Walking through a minibinder design run against a DUF3828 domain-containing protein

The target is a DUF3828 domain-containing protein from Sphingomonas, and the binder is a 63-residue minibinder.

Target sequence: MILFLLAAAAAQPAAETPRAFMQHLYASYRVRDYSPFDHPDRVFAPRLAAALAEDSKLANGEVGYLDGDPVCQCQDTAGMRATVVKVSQRDARNAVVEVSIGFTGDKPRKARFSLERGGSEWRIADVSSADEPSLLRAVEESNRKQRRKH

Starting binder sequence: MEIVAIVLRSEDEDGNARYAAYVRDEDGRVQRYFFLRTPSGELEFLRTSPYYISERSLEALRR

Predicted complex (target, then binder):
Amino acid sequence: MILFLLAAAAAQPAAETPRAFMQHLYASYRVRDYSPFDHPDRVFAPRLAAALAEDSKLANGEVGYLDGDPVCQCQDTAGMRATVVKVSQRDARNAVVEVSIGFTGDKPRKARFSLERGGSEWRIADVSSADEPSLLRAVEESNRKQRRKH
Amino acid sequence: MEIVAIVLRSEDEDGNARYAAYVRDEDGRVQRYFFLRTPSGELEFLRTSPYYISERSLEALRR
Repeated sequence: MILFLLAAAAAQPAAETPRAFMQHLYASYRVRDYSPFDHPDRVFAPRLAAALAEDSKLANGEVGYLDGDPVCQCQDTAGMRATVVKVSQRDARNAVVEVSIGFTGDKPRKARFSLERGGSEWRIADVSSADEPSLLRAVEESNRKQRRKH
Repeated sequence: MEIVAIVLRSEDEDGNARYAAYVRDEDGRVQRYFFLRTPSGELEFLRTSPYYISERSLEALRR
């Protein structure tokens, strides 16, 4: 008689890697009118999502600190191609993914995404680029300044 | 260096107007420059954005 205790143990999917998270995120741009801001809780870690939400609220219909999509480093996605060029995973919950982002007729741009894992899913905790060492710090500083005007 | 477009982004209740100037550099890359114009007419540079914008989107700004 073969005793088999299978059903519950067999259902676990493999955890998504930092590379796969970023690749799937960029694949979403194939859908017309996709924006990471459609569901920011699926893209951004809680602290970054909160900072970006406050920036939008404080702007109150004006231009806030953020004036585009930090994932593509762009205002529109026409001709966008993104390639993961480096992954550095510090531990089970923290990774950095460097991406080269190209647009037709333009030099590629590089961005580094600090990813954190809360529970089973990766999220973007911060973004670094040549002109902006930390999006999180820049937005939080802008929010602090704008709060003082009230 | 060439100014491609200037767009009024917003105007607040105090009469401060926020503009974006789209400027093409010598390499052909377009950057956005954000300005505040006070009610007295003074211009204050706020910041730049190097975020990519397509030629189609630039053309749409000119209407």

The structures and the outcomes below were all computed, by predicting each complex and judging its interface, and none was measured, so whether any of these designs really binds is unknown.

The first design made two mutations in the binder, Glu13→Arg and Phe34→Tyr. Glu13, in a loop, had no steady contact with the target. Phe34, on the third strand, packed against the target's Val63 and Asp67. With both mutations in place, binding was predicted to rise, so this became the best design so far. Arg13 still touched nothing steadily, while Tyr34 kept the packing and added a hydrogen bond to Asp67. A likely reason is that tyrosine keeps the aromatic ring and adds a hydroxyl that suits a charged partner, although the two mutations were not tested apart.

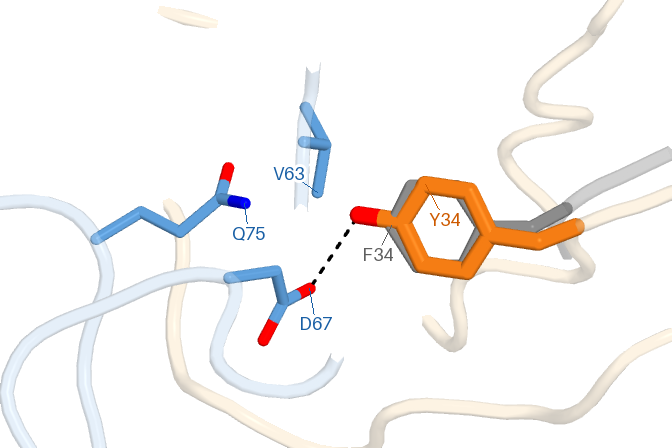
Binder mutation Phe34→Tyr beside target residues Val63, Asp67 and Gln75, with the old side chain in gray, the new one in orange and the target's residues in blue. Each close-up shows one of several predicted models, with close polar atoms joined by dashes; only those that persist from model to model count as bonds in the text.

The next design carried Tyr34→Arg and Arg47→His. Tyr34 had the contacts just described. Arg47, on the fourth strand, packed on the target's Tyr65 and used its side chain to hydrogen-bond the backbone of Gly64 and Tyr65. Of the two, the better predicted binder was the best design so far, by a wide margin, and it was kept. The variant could not be placed on the target with any confidence, so there are no new contacts to read, and nothing shows which mutation did the harm.

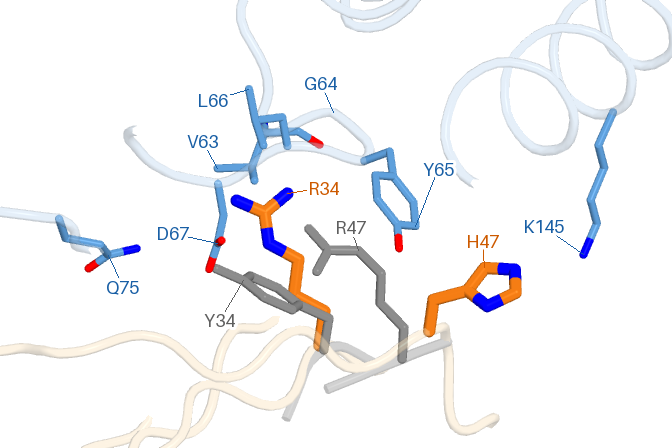
Binder mutations Tyr34→Arg and Arg47→His, laid onto the earlier design's pose, near target residues Val63, Gly64, Tyr65, Leu66, Asp67, Gln75 and Lys145.

Arg9→Leu came next, alone. Arg9 sits on the first strand, where it made only slight contact with the target's Val63. Relative to the best design so far, the mutation was predicted to favor complex formation, and it was carried forward. Leu9 touched Val63 just as lightly. Elsewhere, the binder's Arg18 gained a side-chain hydrogen bond to the backbone of Val63, and Arg47 lost its bond to the backbone of Gly64. An apolar side chain may simply suit Val63 better than a charged one, but contacts this small explain little.

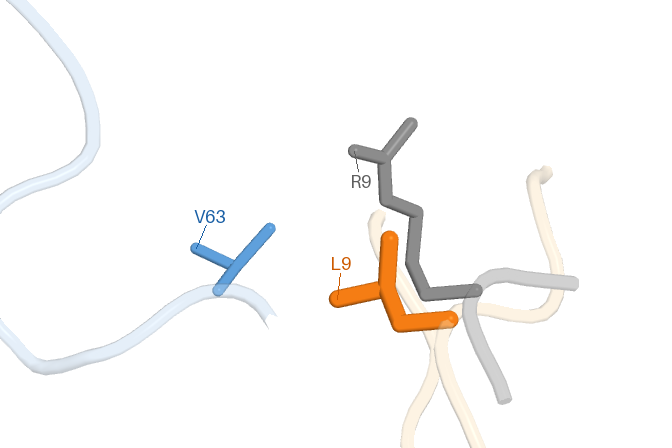
Binder mutation Arg9→Leu beside target residue Val63.

Then Arg32→Trp was tried. Arg32, on the third strand, formed a salt bridge with the target's Asp67 and packed on Gln75. After this mutation the predicted affinity was much lower, and Arg32 stayed. Trp32 still packed on Gln75 and hydrogen-bonded Asp67, and the binder's Tyr51 now packed on Asp67 too. What disappeared was the positive charge facing Asp67, which probably accounts for much of the loss.

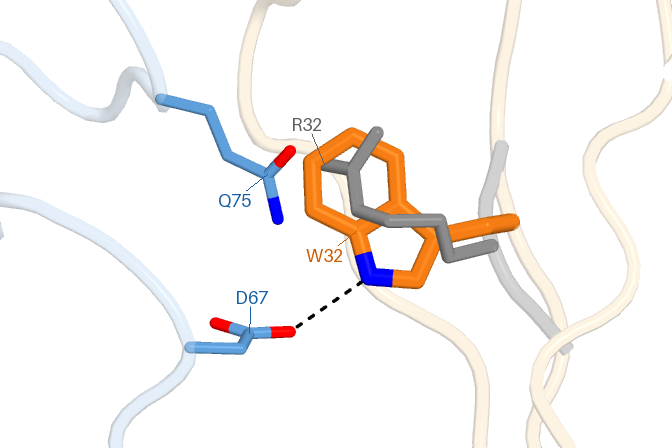
Binder mutation Arg32→Trp beside target residues Asp67 and Gln75.

The following design combined Asp27→Glu with Ser49→Asn. Asp27, in a loop, made only slight contact with the target's Lys107. Ser49, at the end of the fourth strand, hydrogen-bonded Asp67. With the pair in place, binding was predicted to drop sharply, and neither mutation was kept. The prediction gave no trustworthy placement of this variant, so its contacts cannot explain the result or separate the two changes, even though both look mild on paper.

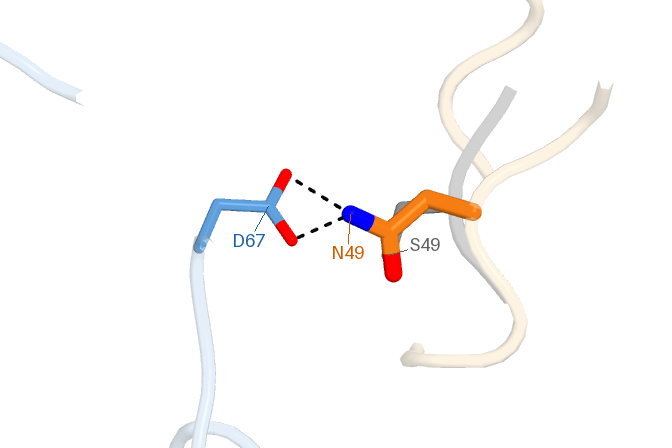
Binder mutation Ser49→Asn beside target residue Asp67.

Next came Pro50→Ser and Tyr52→His, both in the loop after the fourth strand. Pro50 packed on the target's Asp131, and its backbone hydrogen-bonded Arg109. Tyr52 exchanged backbone hydrogen bonds with Gln73 and Gln75 and packed on Cys74, Phe103 and Asp106. Of the two, the better predicted binder was the variant, which became the best design so far. Ser50 kept the bond to Arg109 but lost the packing on Asp131. His52 kept all of Tyr52's contacts and added a hydrogen bond to Asp106. Histidine is both aromatic and polar, which may suit this mixed patch, though the pair was judged only together.

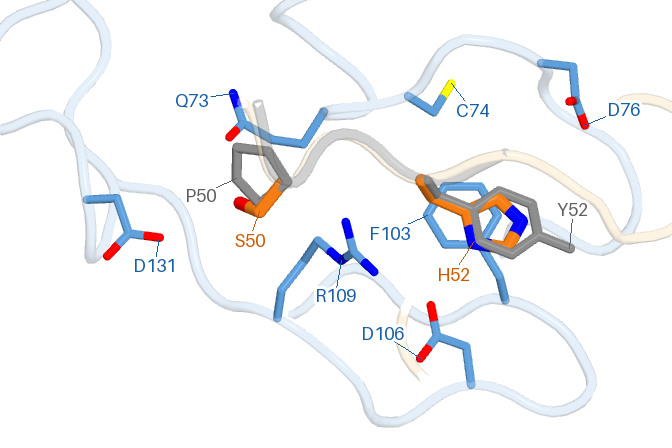
Binder mutations Pro50→Ser and Tyr52→His among target residues Gln73, Cys74, Asp76, Phe103, Asp106, Arg109 and Asp131.

The next design tested Arg47→Ile. Arg47 was packing on the target's Tyr65 and hydrogen-bonding its backbone through the side chain. Relative to the best design so far, the mutation was predicted to disfavor complex formation, and it was dropped. Ile47 still packed on Tyr65 but, having no polar group, could not replace the hydrogen bond. That loss is the likeliest cause, since small gains in packing by the binder's Arg18 and Tyr34 did not make up for it.

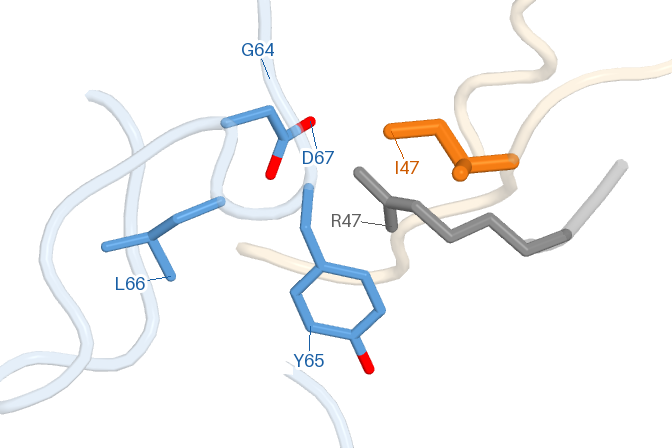
Binder mutation Arg47→Ile beside target residues Gly64, Tyr65, Leu66 and Asp67.

Glu44→Arg and Arg62→Lys followed, on the fourth strand and in the helix. Neither original residue had a steady contact with the target. After these mutations the predicted affinity was about the same, and the best design so far stood. The new residues touched nothing steadily either, which fits the flat result.

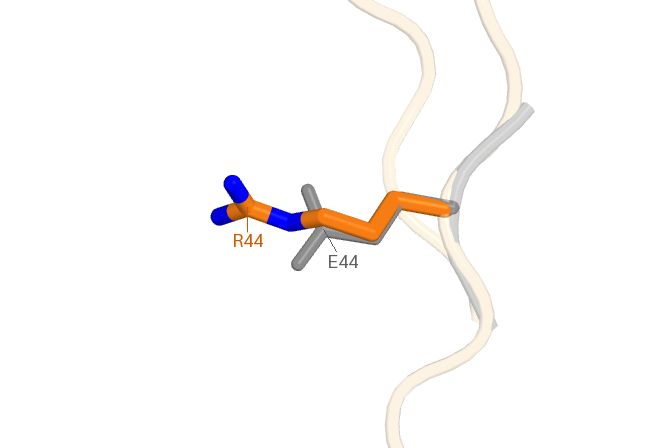
Binder mutation Glu44→Arg, with no target residue close enough to be drawn.

The next pair was Glu11→Val, on the first strand, and Ser40→Glu, in a loop. Both original residues lacked steady contact with the target. With both changed, binding was predicted to stay about level, and neither was carried forward. Val11 and Glu40 also stayed clear of the target, so there was little for them to alter.

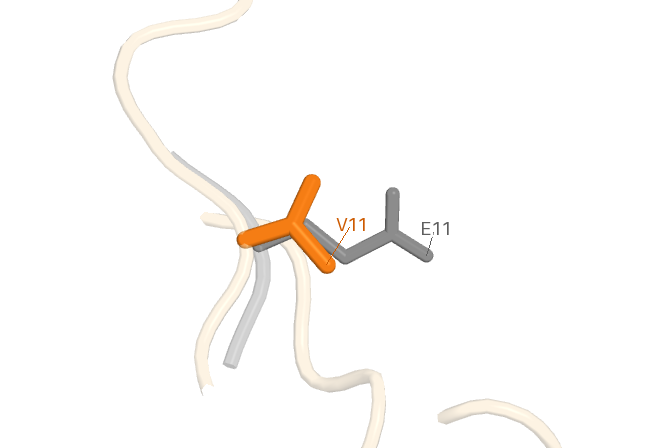
Binder mutation Glu11→Val, with no target residue close enough to be drawn.

Arg18→Leu and His52→Ser were then made together. Arg18, on the second strand, hydrogen-bonded the backbone of the target's Val63 through its side chain. His52 had the contacts described earlier, including the bond to Asp106. Of the two, the better predicted binder was the best design so far, which was kept. Leu18 only grazed Val63. Ser52 held the backbone bonds to Gln73 and Gln75 and still packed on Cys74 and Phe103, but lost Asp106 altogether. Serine is probably too small to fill histidine's place, though the change at position 18 may share the blame.

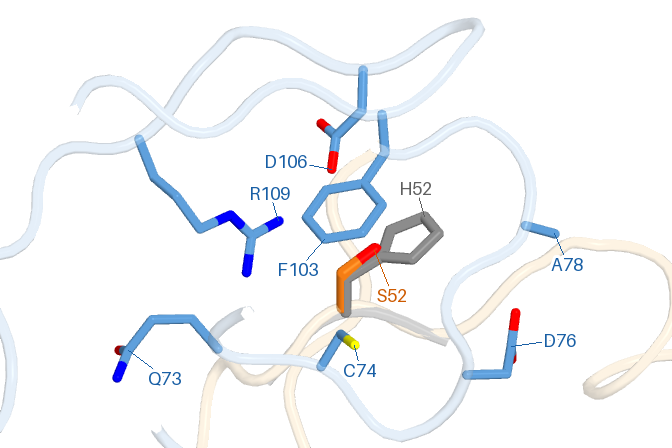
Binder mutation His52→Ser among target residues Gln73, Cys74, Asp76, Ala78, Phe103, Asp106 and Arg109.

Arg62→Lys was next tried by itself. As before, Arg62 lay in the helix without steady contact with the target. Relative to the best design so far, the mutation was predicted to leave complex formation essentially unaffected, and it was not adopted. Lys62 keeps the positive charge and likewise reached nothing.

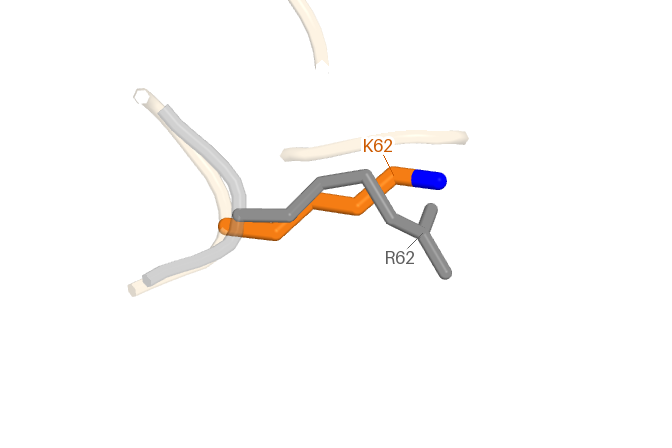
Binder mutation Arg62→Lys, with no target residue close enough to be drawn.

The next design changed two neighbors in the binding loop, Tyr51→Glu and Ile53→Met. Tyr51 packed across the target's Leu66, Gly68, Asp69, Pro70, Gln73 and Cys74, while Ile53 made slight contact with Gln75 and Asp76. After these mutations the predicted affinity was far lower, and both were discarded. Glu51 packed only on Gln73 and Cys74, and Met53 packed on Gln75. Ser49 also lost its hydrogen bond to Asp67. The loss of tyrosine's broad aromatic surface is the likeliest reason, though Met53 cannot be cleared.

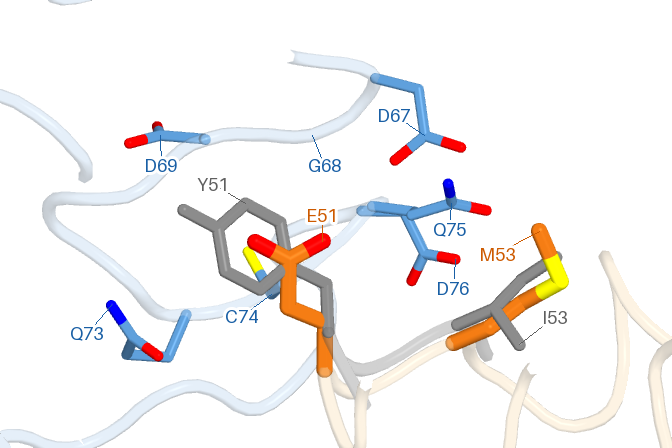
Binder mutations Tyr51→Glu and Ile53→Met among target residues Asp67, Gly68, Asp69, Gln73, Cys74, Gln75 and Asp76.

Ser54→Lys followed. Ser54, in the same loop, hydrogen-bonded the target's Asp76 through both its backbone and its side chain. With lysine there, binding was predicted to drop sharply, and serine stayed. Lys54 packed on Asp76 and Ala78 and hydrogen-bonded the backbone of Ala78, but both bonds to Asp76 were gone. So were Ser57's bond to Asp76 and Arg29's salt bridge with Asp106. The long side chain probably does not fit where a small one sat, and an opposite charge near Asp76 did not rescue it.

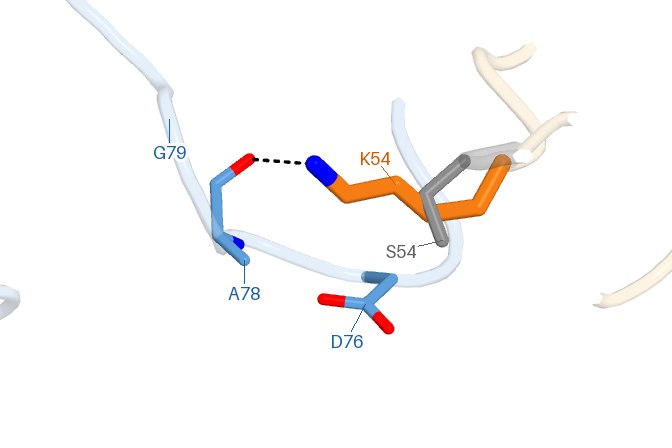
Binder mutation Ser54→Lys beside target residues Asp76, Ala78 and Gly79.

Ser40→Glu was then tested alone. Ser40 had no steady contact with the target. Of the two, neither was predicted to be clearly the better binder, and the best design so far was retained. Glu40 made no steady contact either. The binder's Arg29 lost its packing on Arg109, with no visible effect on the outcome.

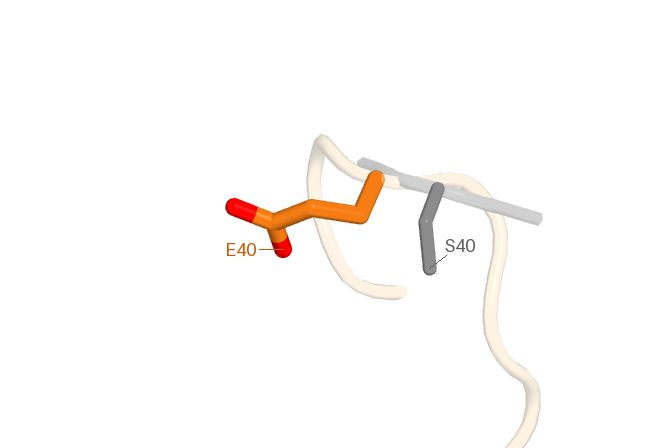
Binder mutation Ser40→Glu, with no target residue close enough to be drawn.

The next design joined Arg18→His with Tyr51→Ala. Arg18 was hydrogen-bonding the backbone of the target's Val63, and Tyr51 was making its broad packing contacts. Relative to the best design so far, the pair was predicted to disfavor complex formation, and it was rejected. His18 had no steady contact, and Ala51 packed only on Cys74. Alanine is too small to cover the surface tyrosine did, which is a likely cause, with the loss at position 18 a possible second.

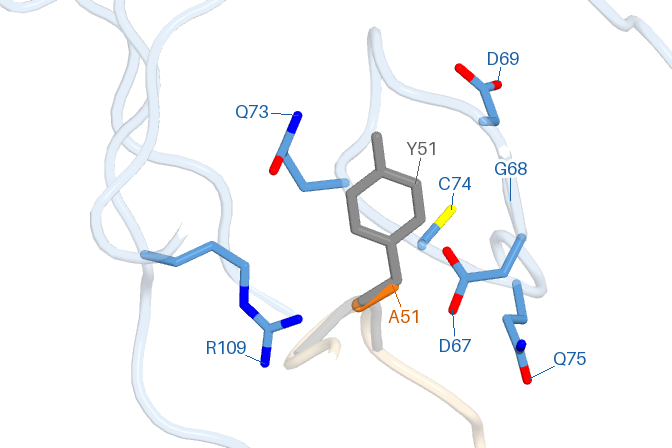
Binder mutation Tyr51→Ala among target residues Asp67, Gly68, Asp69, Gln73, Cys74, Gln75 and Arg109.

Glu44→Arg was next made alone. Glu44 had no steady contact with the target. After the mutation the predicted affinity was about the same, and glutamate was kept. Arg44 made no steady contact, so even a reversal of charge counted for little here.

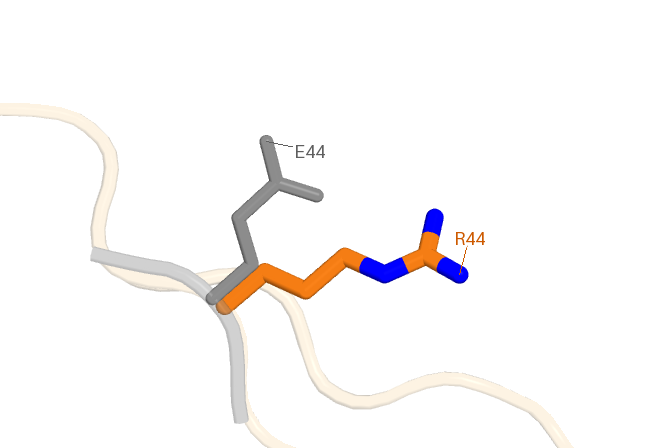
Binder mutation Glu44→Arg, with no target residue close enough to be drawn.

Ser50→Tyr and Ser57→Met came together. Ser50's backbone hydrogen-bonded the target's Arg109, and Ser57, in the helix, hydrogen-bonded Asp76. With both mutations, binding was predicted to drop, and neither was kept. Tyr50 kept the backbone bond and packed on Asp131, while Met57 packed on Asp76 without a hydrogen bond. Trading a polar contact with a charged residue for an apolar one probably hurt, but the bulk at position 50 may also have mattered.

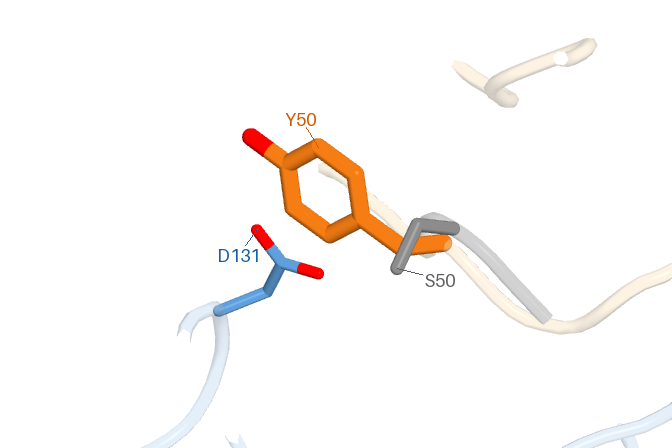
Binder mutation Ser50→Tyr beside target residue Asp131.

The following design carried Tyr22→Ile and Ser57→Ala. Tyr22, on the second strand, only brushed the target's Gln75, and Ser57 hydrogen-bonded Asp76. Of the two, the better predicted binder was the best design so far, which remained in place. Ile22 had no steady contact, and Ala57 only grazed Asp76. The missing hydroxyl at position 57 is the clearer loss, though the pair does not isolate it.

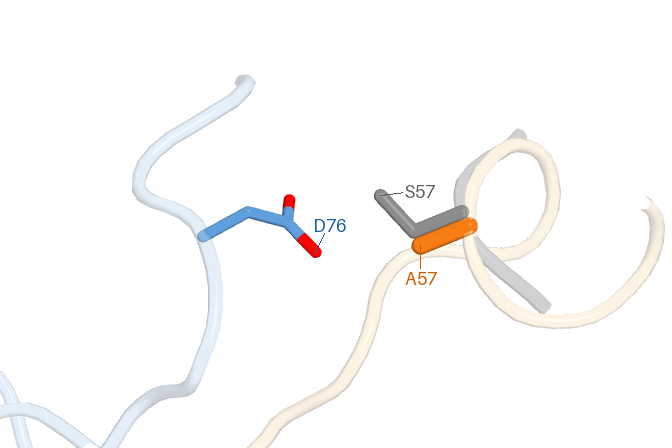
Binder mutation Ser57→Ala beside target residue Asp76.

Leu8→Lys was tried next, on the first strand. Leu8 had no steady contact with the target. Relative to the best design so far, the mutation was predicted to leave complex formation about the same, and it was not carried forward. Lys8 also stayed out of contact, which fits the result.

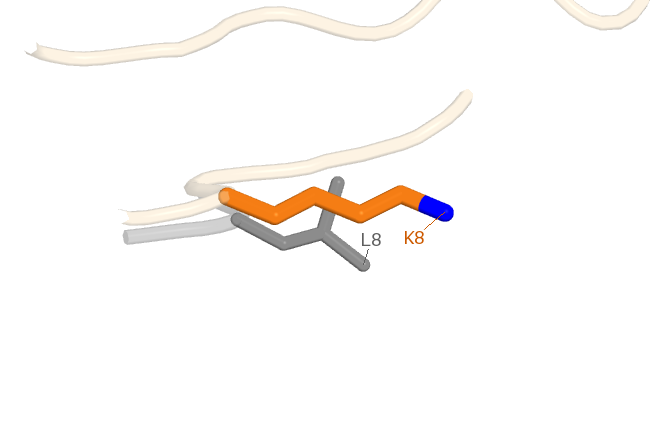
Binder mutation Leu8→Lys, with no target residue close enough to be drawn.

That was the last design, and the best overall is the one that carries Arg9→Leu, Glu13→Arg, Phe34→Tyr, Pro50→Ser and Tyr52→His. It was predicted to bind far better than the starting design.

Final binder sequence: MEIVAIVLLSEDRDGNARYAAYVRDEDGRVQRYYFLRTPSGELEFLRTSSYHISERSLEALRR

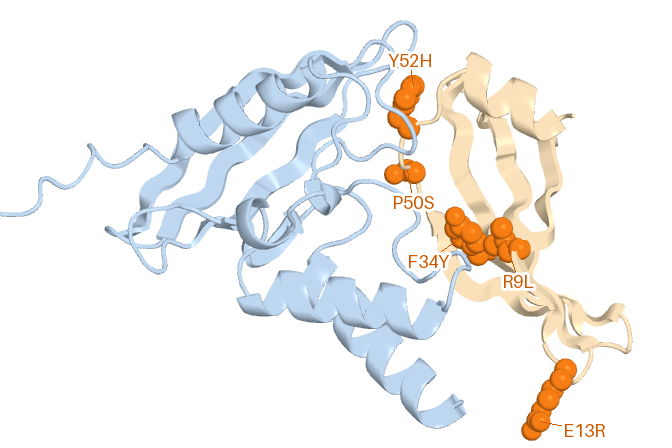
The whole final complex, with the target in pale blue, the binder in pale orange and the side chains that differ from the start as orange spheres.

Taken together, the predictions favor a binder that meets this target's acidic residues with well-placed polar and positive groups and covers the surface between them with aromatic rings. Position 32 needs a positive charge for Asp67, since tryptophan's hydrogen bond was not enough. Position 47 favors arginine, which both packs on Tyr65 and bonds its backbone. Position 51 appears to need a large aromatic side chain, as both glutamate and alanine gave up most of its packing, though each was tested with a partner. Position 52 seems to favor an aromatic ring that can also hydrogen-bond Asp106, and position 34 a tyrosine that can reach Asp67, again from paired mutations. Position 54 should stay small and polar for Asp76, and position 57 probably should too.

The things to avoid are a long side chain at position 54, the loss of charge at position 32, and apolar replacements where a side chain bonds the target. The packing gained in such swaps did not make up for the lost polar contact. Positions 8, 11, 40, 44 and 62, which lie out of steady contact, tolerated the changes tried there, so they offer freedom but little predicted gain.